# Side-chain changes in a nanobody against a bacterial acyltransferase

Target, a bacterial acyltransferase: MVIPIIPFSNLRVQCYRWCGYKIGRHTFIGMRCYLDDMCYDLIEIGENVTISYGVFFACHGRKQGHNRIIIKDGAYIGMNSSIISRREEGLIIGKEAIVGACSLVNRSVPDNKTVVGVPAKELNAVLHGNK

Starting nanobody, numbered sequentially along the chain: EVQLVESGGGLVQPGGSLRLSCAASGFTFSNAVMAWFRQAPGKEREGVSGINLSRGKTYYADSVKGRFTISSDNAKNTVYLQMNSLRPEDTAVYYCARIVPRTSGGFLEILYIYWGKGTLVTVSS

Co-folded model of the target and the binder:
């Protein structure tokens, strides 16, 4: 019997864990996400994280402890965003941070902040101005 | 064609033991990710234990740690689940599974799971 698509989020996340990725409880990972298979030790996803459909993770190498991606508890990653760690200090998406859809994140995001765009930048009330 | 055939299920008293077997064919076994899942009536199918043969790593749900042991015999393309100290809450249909990651351009995507037919385990006094 062939089941070509994993339709249930809990089952999908458990499969990633047993492939070797560190993923906390109550975390959702949407379909069609891409995790860098050379970096299973370097990608760490916390509890209560939402990783939406089509998110792309890249550590781009085998440097031990240099290109880490850490997604802290409660973070939300919008659909089709790219999280790319190229810096030696790694990349951290802070606790309860929000990454807007279709964003390219190449620098750490502080706790409780929202970033959007390519490259992603903090969403600032001043930038939106009261019109 | 991937085929997974479970055996070894049955009726057992609380505290007893069973060993489940899963004979696998139709894929390269030595680098597969193999797992046991179970489904009790009216509940979601849940992971029990997994073995990543390429990394030599085993994994267990918290509810079965210390009681269940997953192993493999690579010469026979077979995965085993040794279940000890069985409890009534372990009653379920147990499924052998092959988790199929796809690597494209160096990125891992979990595409699908191949399921066996399942084997019933009933733990009852």
């Amino acid at each position: 019997m062939v089941i070509p698509i994993i339709p249930f989020s809990n089952l999908r996340v458990q499969c990633y864990r047993w492939c070797g990725y560190k993923i906390g409880r109550h975390t959702f990972i949407g379909m069609r996400c891409y995790l860098d298979d050379m970096c299973y030790d370097l990608i760490e996803i916390g509890e209560n994280v939402t990783i939406s459909y089509g998110v792309f993770f890249a550590c781009h190498g085998r440097k031990q402890g240099h290109n880490r991606i850490i997604i802290k508890d409660g973070a939300y990653i919008g659909m089709n965003s790219s999280i790319i760690s190229r810096r030696e200090e790694g990349l951290i998406i802070g606790k309860e941070a929000i990454v807007g859809a279709c964003s390219l994140v190449n620098r750490s995001v502080p706790d409780n902040k929202t970033v959007v765009g390519v490259p992603a930048k903090e969403l600032n009330a001043v930038l939106h101005g009261n019109k | 064609e991937v085929q997974l055939v479970e055996s070894g299920g049955g009726l057992v008293q609380p505290g007893g033991s069973l060993r489940l077997s899963c004979a696998a064919s139709g894929f390269t076994f030595s680098n597969a990710v193999m797992a046991w899942f179970r489904q009790a009536p009216g509940k979601e199918r849940e992971g029990v234990s997994g073995i990543n043969l390429s990394r030599g790593k085993t994994y267990y749900a918290d509810s079965v740690k210390g009681r269940f042991t997953i192993s493999s015999d690579n010469a026979k393309n077979t995965v085993y689940l040794q279940m000890n100290s069985l409890r009534p809450e372990d009653t379920a249909v147990y499924y052998c599974a092959r988790i199929v990651p796809r690597t494209s351009g160096g990125f891992l995507e979990i595409l699908y799971i191949y399921w066996g037919k399942g084997t019933l385990v009933t733990v009852s006094s």

All structures and binding effects described here are computed, and none has been measured.

## 1. Candidate Y59L/F107L/L111K/Y112L

What happens when three nanobody aromatics become leucine and Leu111 becomes lysine?

Prediction: The candidate comes out behind the starting sequence. In that parent, binder Phe107 lies against target Tyr34, Phe56 and their neighbors, and binder Tyr59 against target Trp18. Smaller side chains may cover these surfaces less well, but the candidate has no reliable pose to confirm it.

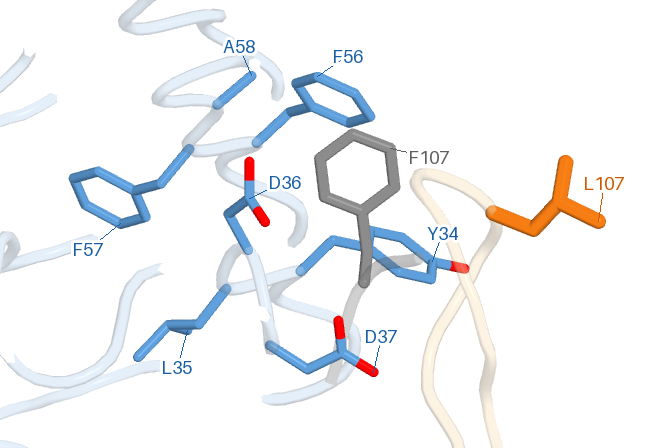
F107L overlaid on the parent pose near target Tyr34 and Phe56, with the old side chain gray, the new one orange and target residues blue. Throughout, dashed lines are the polar contacts of just the one model drawn; the text follows the consensus of the predictions, so the two can differ.

## 2. Candidate N52H/E109Y/Y112H

Do two histidines and a tyrosine suit the interface?

Prediction: Together they are computed to be unfavorable. Binder Asn52 originally hydrogen-bonds to the backbone of target Cys19, and binder Glu109 rests on target Tyr34. The replacements cannot be placed with confidence, so the contacts leave the result unexplained.

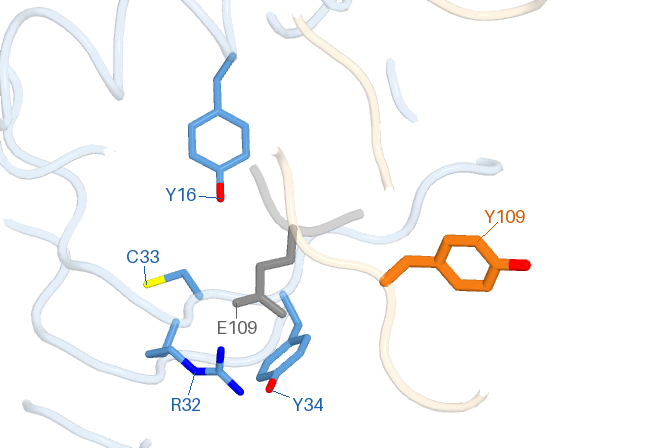
E109Y overlaid on the parent pose near target Arg32, Cys33 and Tyr34.

## 3. Candidate R102G/I110E/Y112H

What follows from changing three CDR3 residues that have little contact with the target?

Prediction: This candidate comes out ahead and becomes the parent sequence. Binder Glu110 meets target Arg32, a plausible charge match, where isoleucine had no steady partner. Binder Gly102 only grazes target Asp37, and binder His112 makes no lasting contact.

The pose also shifts. Binder Val33 and Ile99 reach target Cys19, and binder Leu108 reaches target Tyr34. Meanwhile, binder Gly106 loses its backbone hydrogen bond to target Asp37, and binder Phe107 loses some packing. No single change can take the credit.

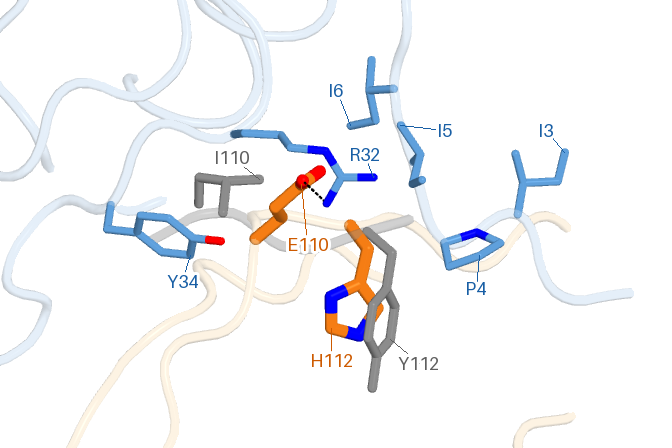
I110E/Y112H near target Ile5, Arg32 and Tyr34, with the old binder overlaid on the new pose.

## 4. Candidate R55Q/L111V/I113L

How do two conservative hydrophobic swaps fare alongside the removal of a charge?

Prediction: They are predicted to destabilize the complex. Binder Leu111 and Ile113 both sit against Cys15 in a target helix, while binder Arg55 touches the target only lightly. The new pose is uncertain, but side-chain length and branching may matter along this helix.

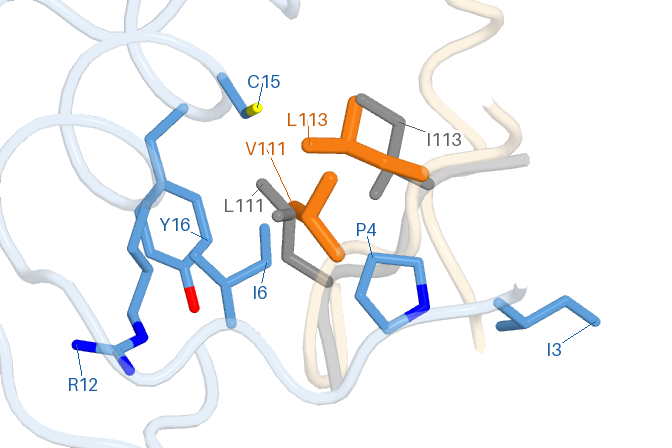
L111V/I113L near target Ile6, Cys15 and Tyr16.

## 5. Candidate N52R/T103Q/L111F/I113K

What about longer or bulkier side chains, two of them positive?

Prediction: A much weaker binder is expected, and no dependable pose emerges. Binder Phe111 may crowd target Cys15 and Tyr16, and binder Lys113 puts a charge where isoleucine made nonpolar contact. Arginine could also disrupt binder Asn52's hydrogen bond to target Cys19.

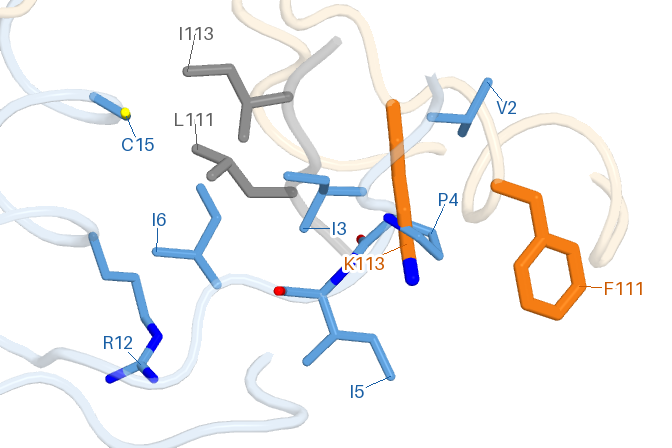
L111F/I113K overlaid on the parent pose near target Ile6, Arg12 and Cys15.

## 6. Candidate N52G/R55K/L108T/L111S

Suppose two CDR3 leucines become small and polar while CDR2 also changes: what then?

Prediction: The candidate falls far behind. In the parent, binder Leu108 covers target Tyr34 and Phe56, and binder Leu111 covers target Cys15 and Tyr16. Threonine and serine probably offer these patches too little nonpolar surface, although their placement is unresolved.

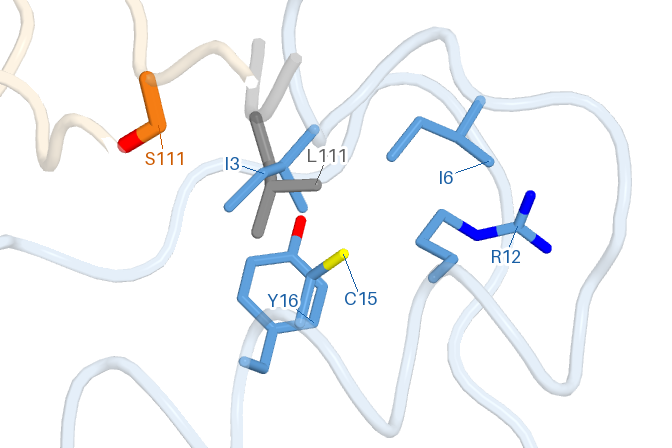
L111S near target Ile6, Cys15 and Tyr16.

## 7. Candidate Y59F/E110S/Y114V

How does the complex respond to trimming three side chains?

Prediction: The changes are computed to be unfavorable. Binder Phe59 keeps the contact with target Trp18, but binder Ser110 gives up target Arg32 and merely brushes its neighbor Cys33. Losing that charge pairing is a plausible cost. However, binder Val114 also loses a faint contact, and binder Phe107 replaces Leu108 against target Phe56.

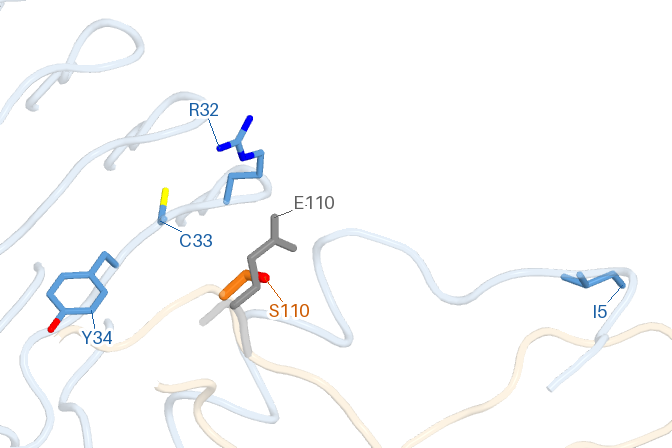
E110S near target Arg32, Cys33 and Tyr34.

## 8. Candidate T103S/L108P

What do a serine and a proline do in CDR3?

Prediction: The pair is predicted to stabilize the complex and is carried into the parent sequence. Binder Thr103 only skimmed target Asp37, whereas binder Ser103 hydrogen-bonds to it through both backbone and side chain, donors that suit a carboxylate. Binder Pro108 keeps leucine's contacts with target Tyr34 and Phe56 and may stiffen the loop. Binder Arg55 also gains a hydrogen bond to target Tyr40.

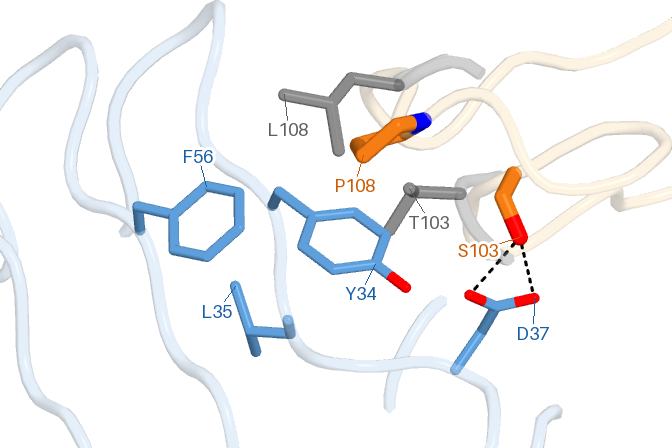
T103S/L108P near target Tyr34, Asp37 and Phe56.

## 9. Candidate V33I/G50D/S103G/E109F

Where does a set of changes across all three CDRs lead?

Prediction: It comes out far behind, without a trustworthy pose. Binder Gly103 lacks the hydroxyl that bonded to target Asp37. Binder Asp50 adds a charge where glycine lay close to target Trp18. Either could contribute to the loss.

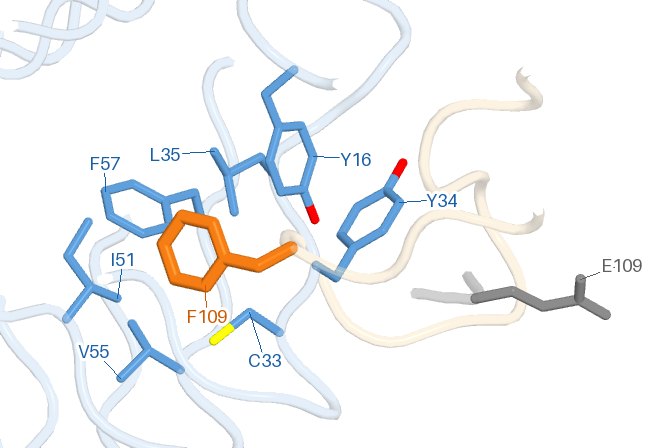
E109F overlaid on the parent pose near target Cys33 and Tyr34.

## 10. Candidate G50F/P108V

What if a glycine becomes aromatic and the proline becomes valine?

Prediction: The pair is computed to be strongly unfavorable. Binder Phe50 may find no room beside target Trp18, and binder Val108 removes proline's backbone constraint at target Tyr34 and Phe56. Both ideas are inferences, since the pose is unsettled.

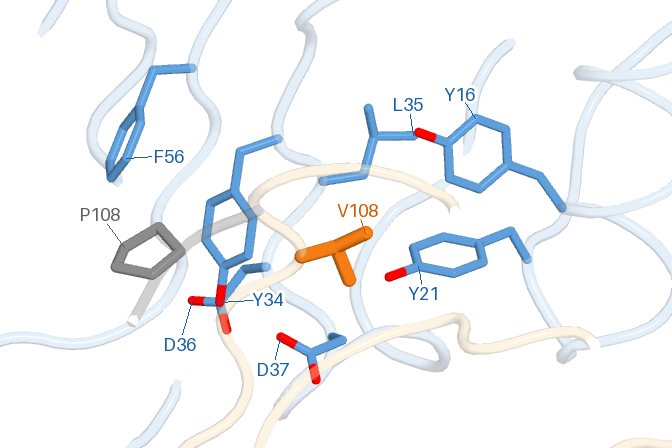
P108V overlaid on the parent pose near target Tyr34 and Phe56.

## 11. Candidate N52H/Y59N/S104Y/E109Y

How do N52H and E109Y behave with different companions and a different parent?

Prediction: This candidate is expected to be a stronger binder, and all four changes enter the parent sequence. Binder His52 rests against target Cys19 in place of asparagine's hydrogen bond, and binder Asn59 still contacts target Trp18. Binder Tyr104 has no steady partner, and Tyr109 remains peripheral. Elsewhere, binder Pro101 gains contact with target Tyr21.

Improved packing around target Cys19 and Tyr21 may explain the gain. Two of these changes also appear in candidate 2, so a group's outcome need not apply to each member.

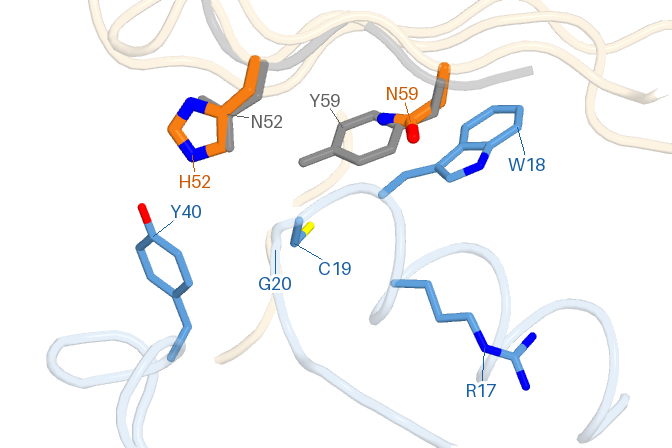
N52H/Y59N near target Trp18 and Cys19.

## 12. Candidate V33I/G50M/H52I/R55M

What is the effect of making CDR1 and CDR2 more hydrophobic?

Prediction: The changes are predicted to destabilize the complex severely. In the parent, binder Val33 and His52 already contact target Cys19, and binder Arg55 leans on target Tyr40. No clear pose remains, but added bulk, including binder Met50 near target Trp18, may overfill this region.

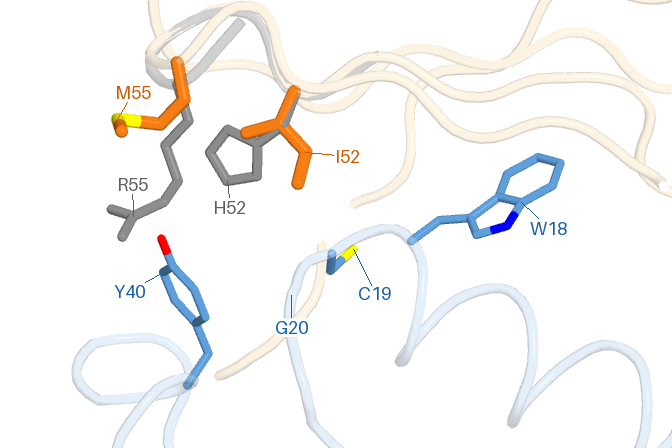
H52I/R55M overlaid on the parent pose near target Cys19 and Tyr40.

## 13. Candidate G50T/Y104P/E110D

How does a shorter acid fare together with a new threonine and proline?

Prediction: The candidate lands far behind and cannot be positioned reliably. Binder Glu110 lies against target Arg32 and hydrogen-bonds to its backbone; aspartate keeps the charge but may lack the reach. Replacing binder Gly50 or constraining the loop at 104 could also be responsible.

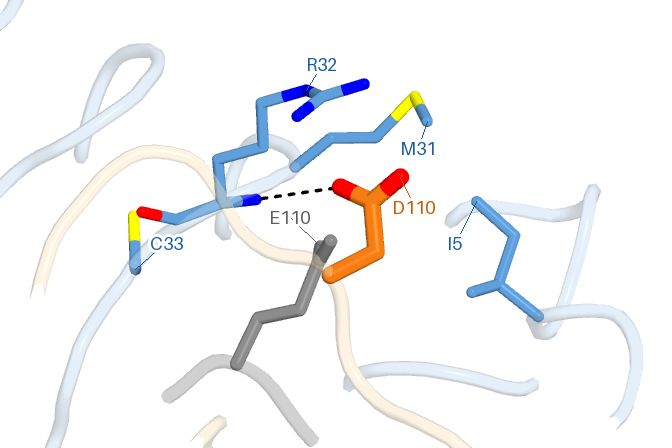
E110D near target Met31, Arg32 and Cys33.

## 14. Candidate R55M/N59Y

What happens when tyrosine returns at 59 and methionine replaces arginine at 55?

Prediction: A weaker binder is expected. Binder Tyr59 contacts target Trp18, as asparagine did, but binder Met55 scarcely reaches target Tyr40. Arginine's flat, charged group suits aromatic rings, so its loss is a plausible cause, though the two changes are not separated.

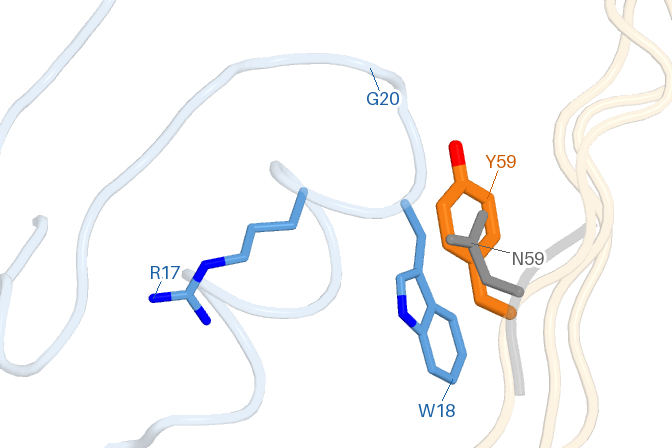
N59Y near target Arg17, Trp18 and Gly20.

## 15. Candidate P101L/G102L/P108F/E110I

How does CDR3 respond to four large hydrophobic side chains?

Prediction: The set is computed to be highly unfavorable, leaving the pose uncertain. It removes binder Pro101 from target Cys19, Tyr21 and Asp37, binder Pro108 from target Tyr34 and Phe56, and binder Glu110 from target Arg32. Replacing two prolines and a glycine probably reshapes the loop as well.

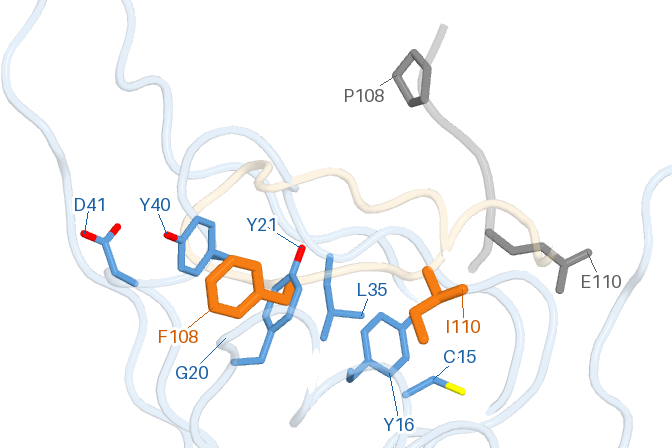
P108F/E110I overlaid on the parent pose, with target Tyr16, Tyr21 and Tyr40.

## What this target asks of a binder

Candidate 11 is the best design, far ahead of the start in the prediction, with a moderately confident interface. It carries N52H/Y59N/R102G/T103S/S104Y/L108P/E109Y/I110E/Y112H.

Final sequence: EVQLVESGGGLVQPGGSLRLSCAASGFTFSNAVMAWFRQAPGKEREGVSGIHLSRGKTNYADSVKGRFTISSDNAKNTVYLQMNSLRPEDTAVYYCARIVPGSYGGFPYELHIYWGKGTLVTVSS

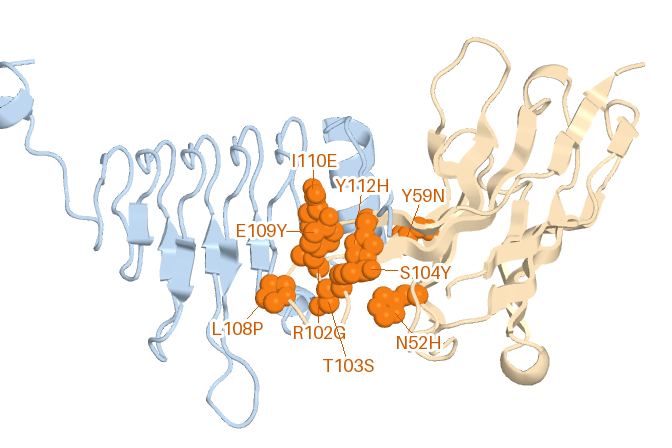
The whole final complex, with the target pale blue, the binder pale orange and side chains that differ from the start as orange spheres.

The predictions favor closely fitted, mostly nonpolar contact along target Leu11, Cys15, Tyr16, Trp18 and Cys19. Binder Val33, Ala35, Phe37, His52, Asn59, Ile99 and Leu111 supply it, with binder Ile113 on target Ile6. They also favor binder prolines at 101 and 108 against the target's aromatic rings. The preferred polar partners are a small hydrogen-bond donor at binder 103 for target Asp37, glutamate at binder 110 for target Arg32, and arginine at binder 55 for target Tyr40.

The predictions argue against replacing binder Gly50, altering the shape or polarity of Leu111 and Ile113, or trading those polar partners for hydrophobic bulk. Because every candidate combines changes, these preferences for individual positions remain inferences.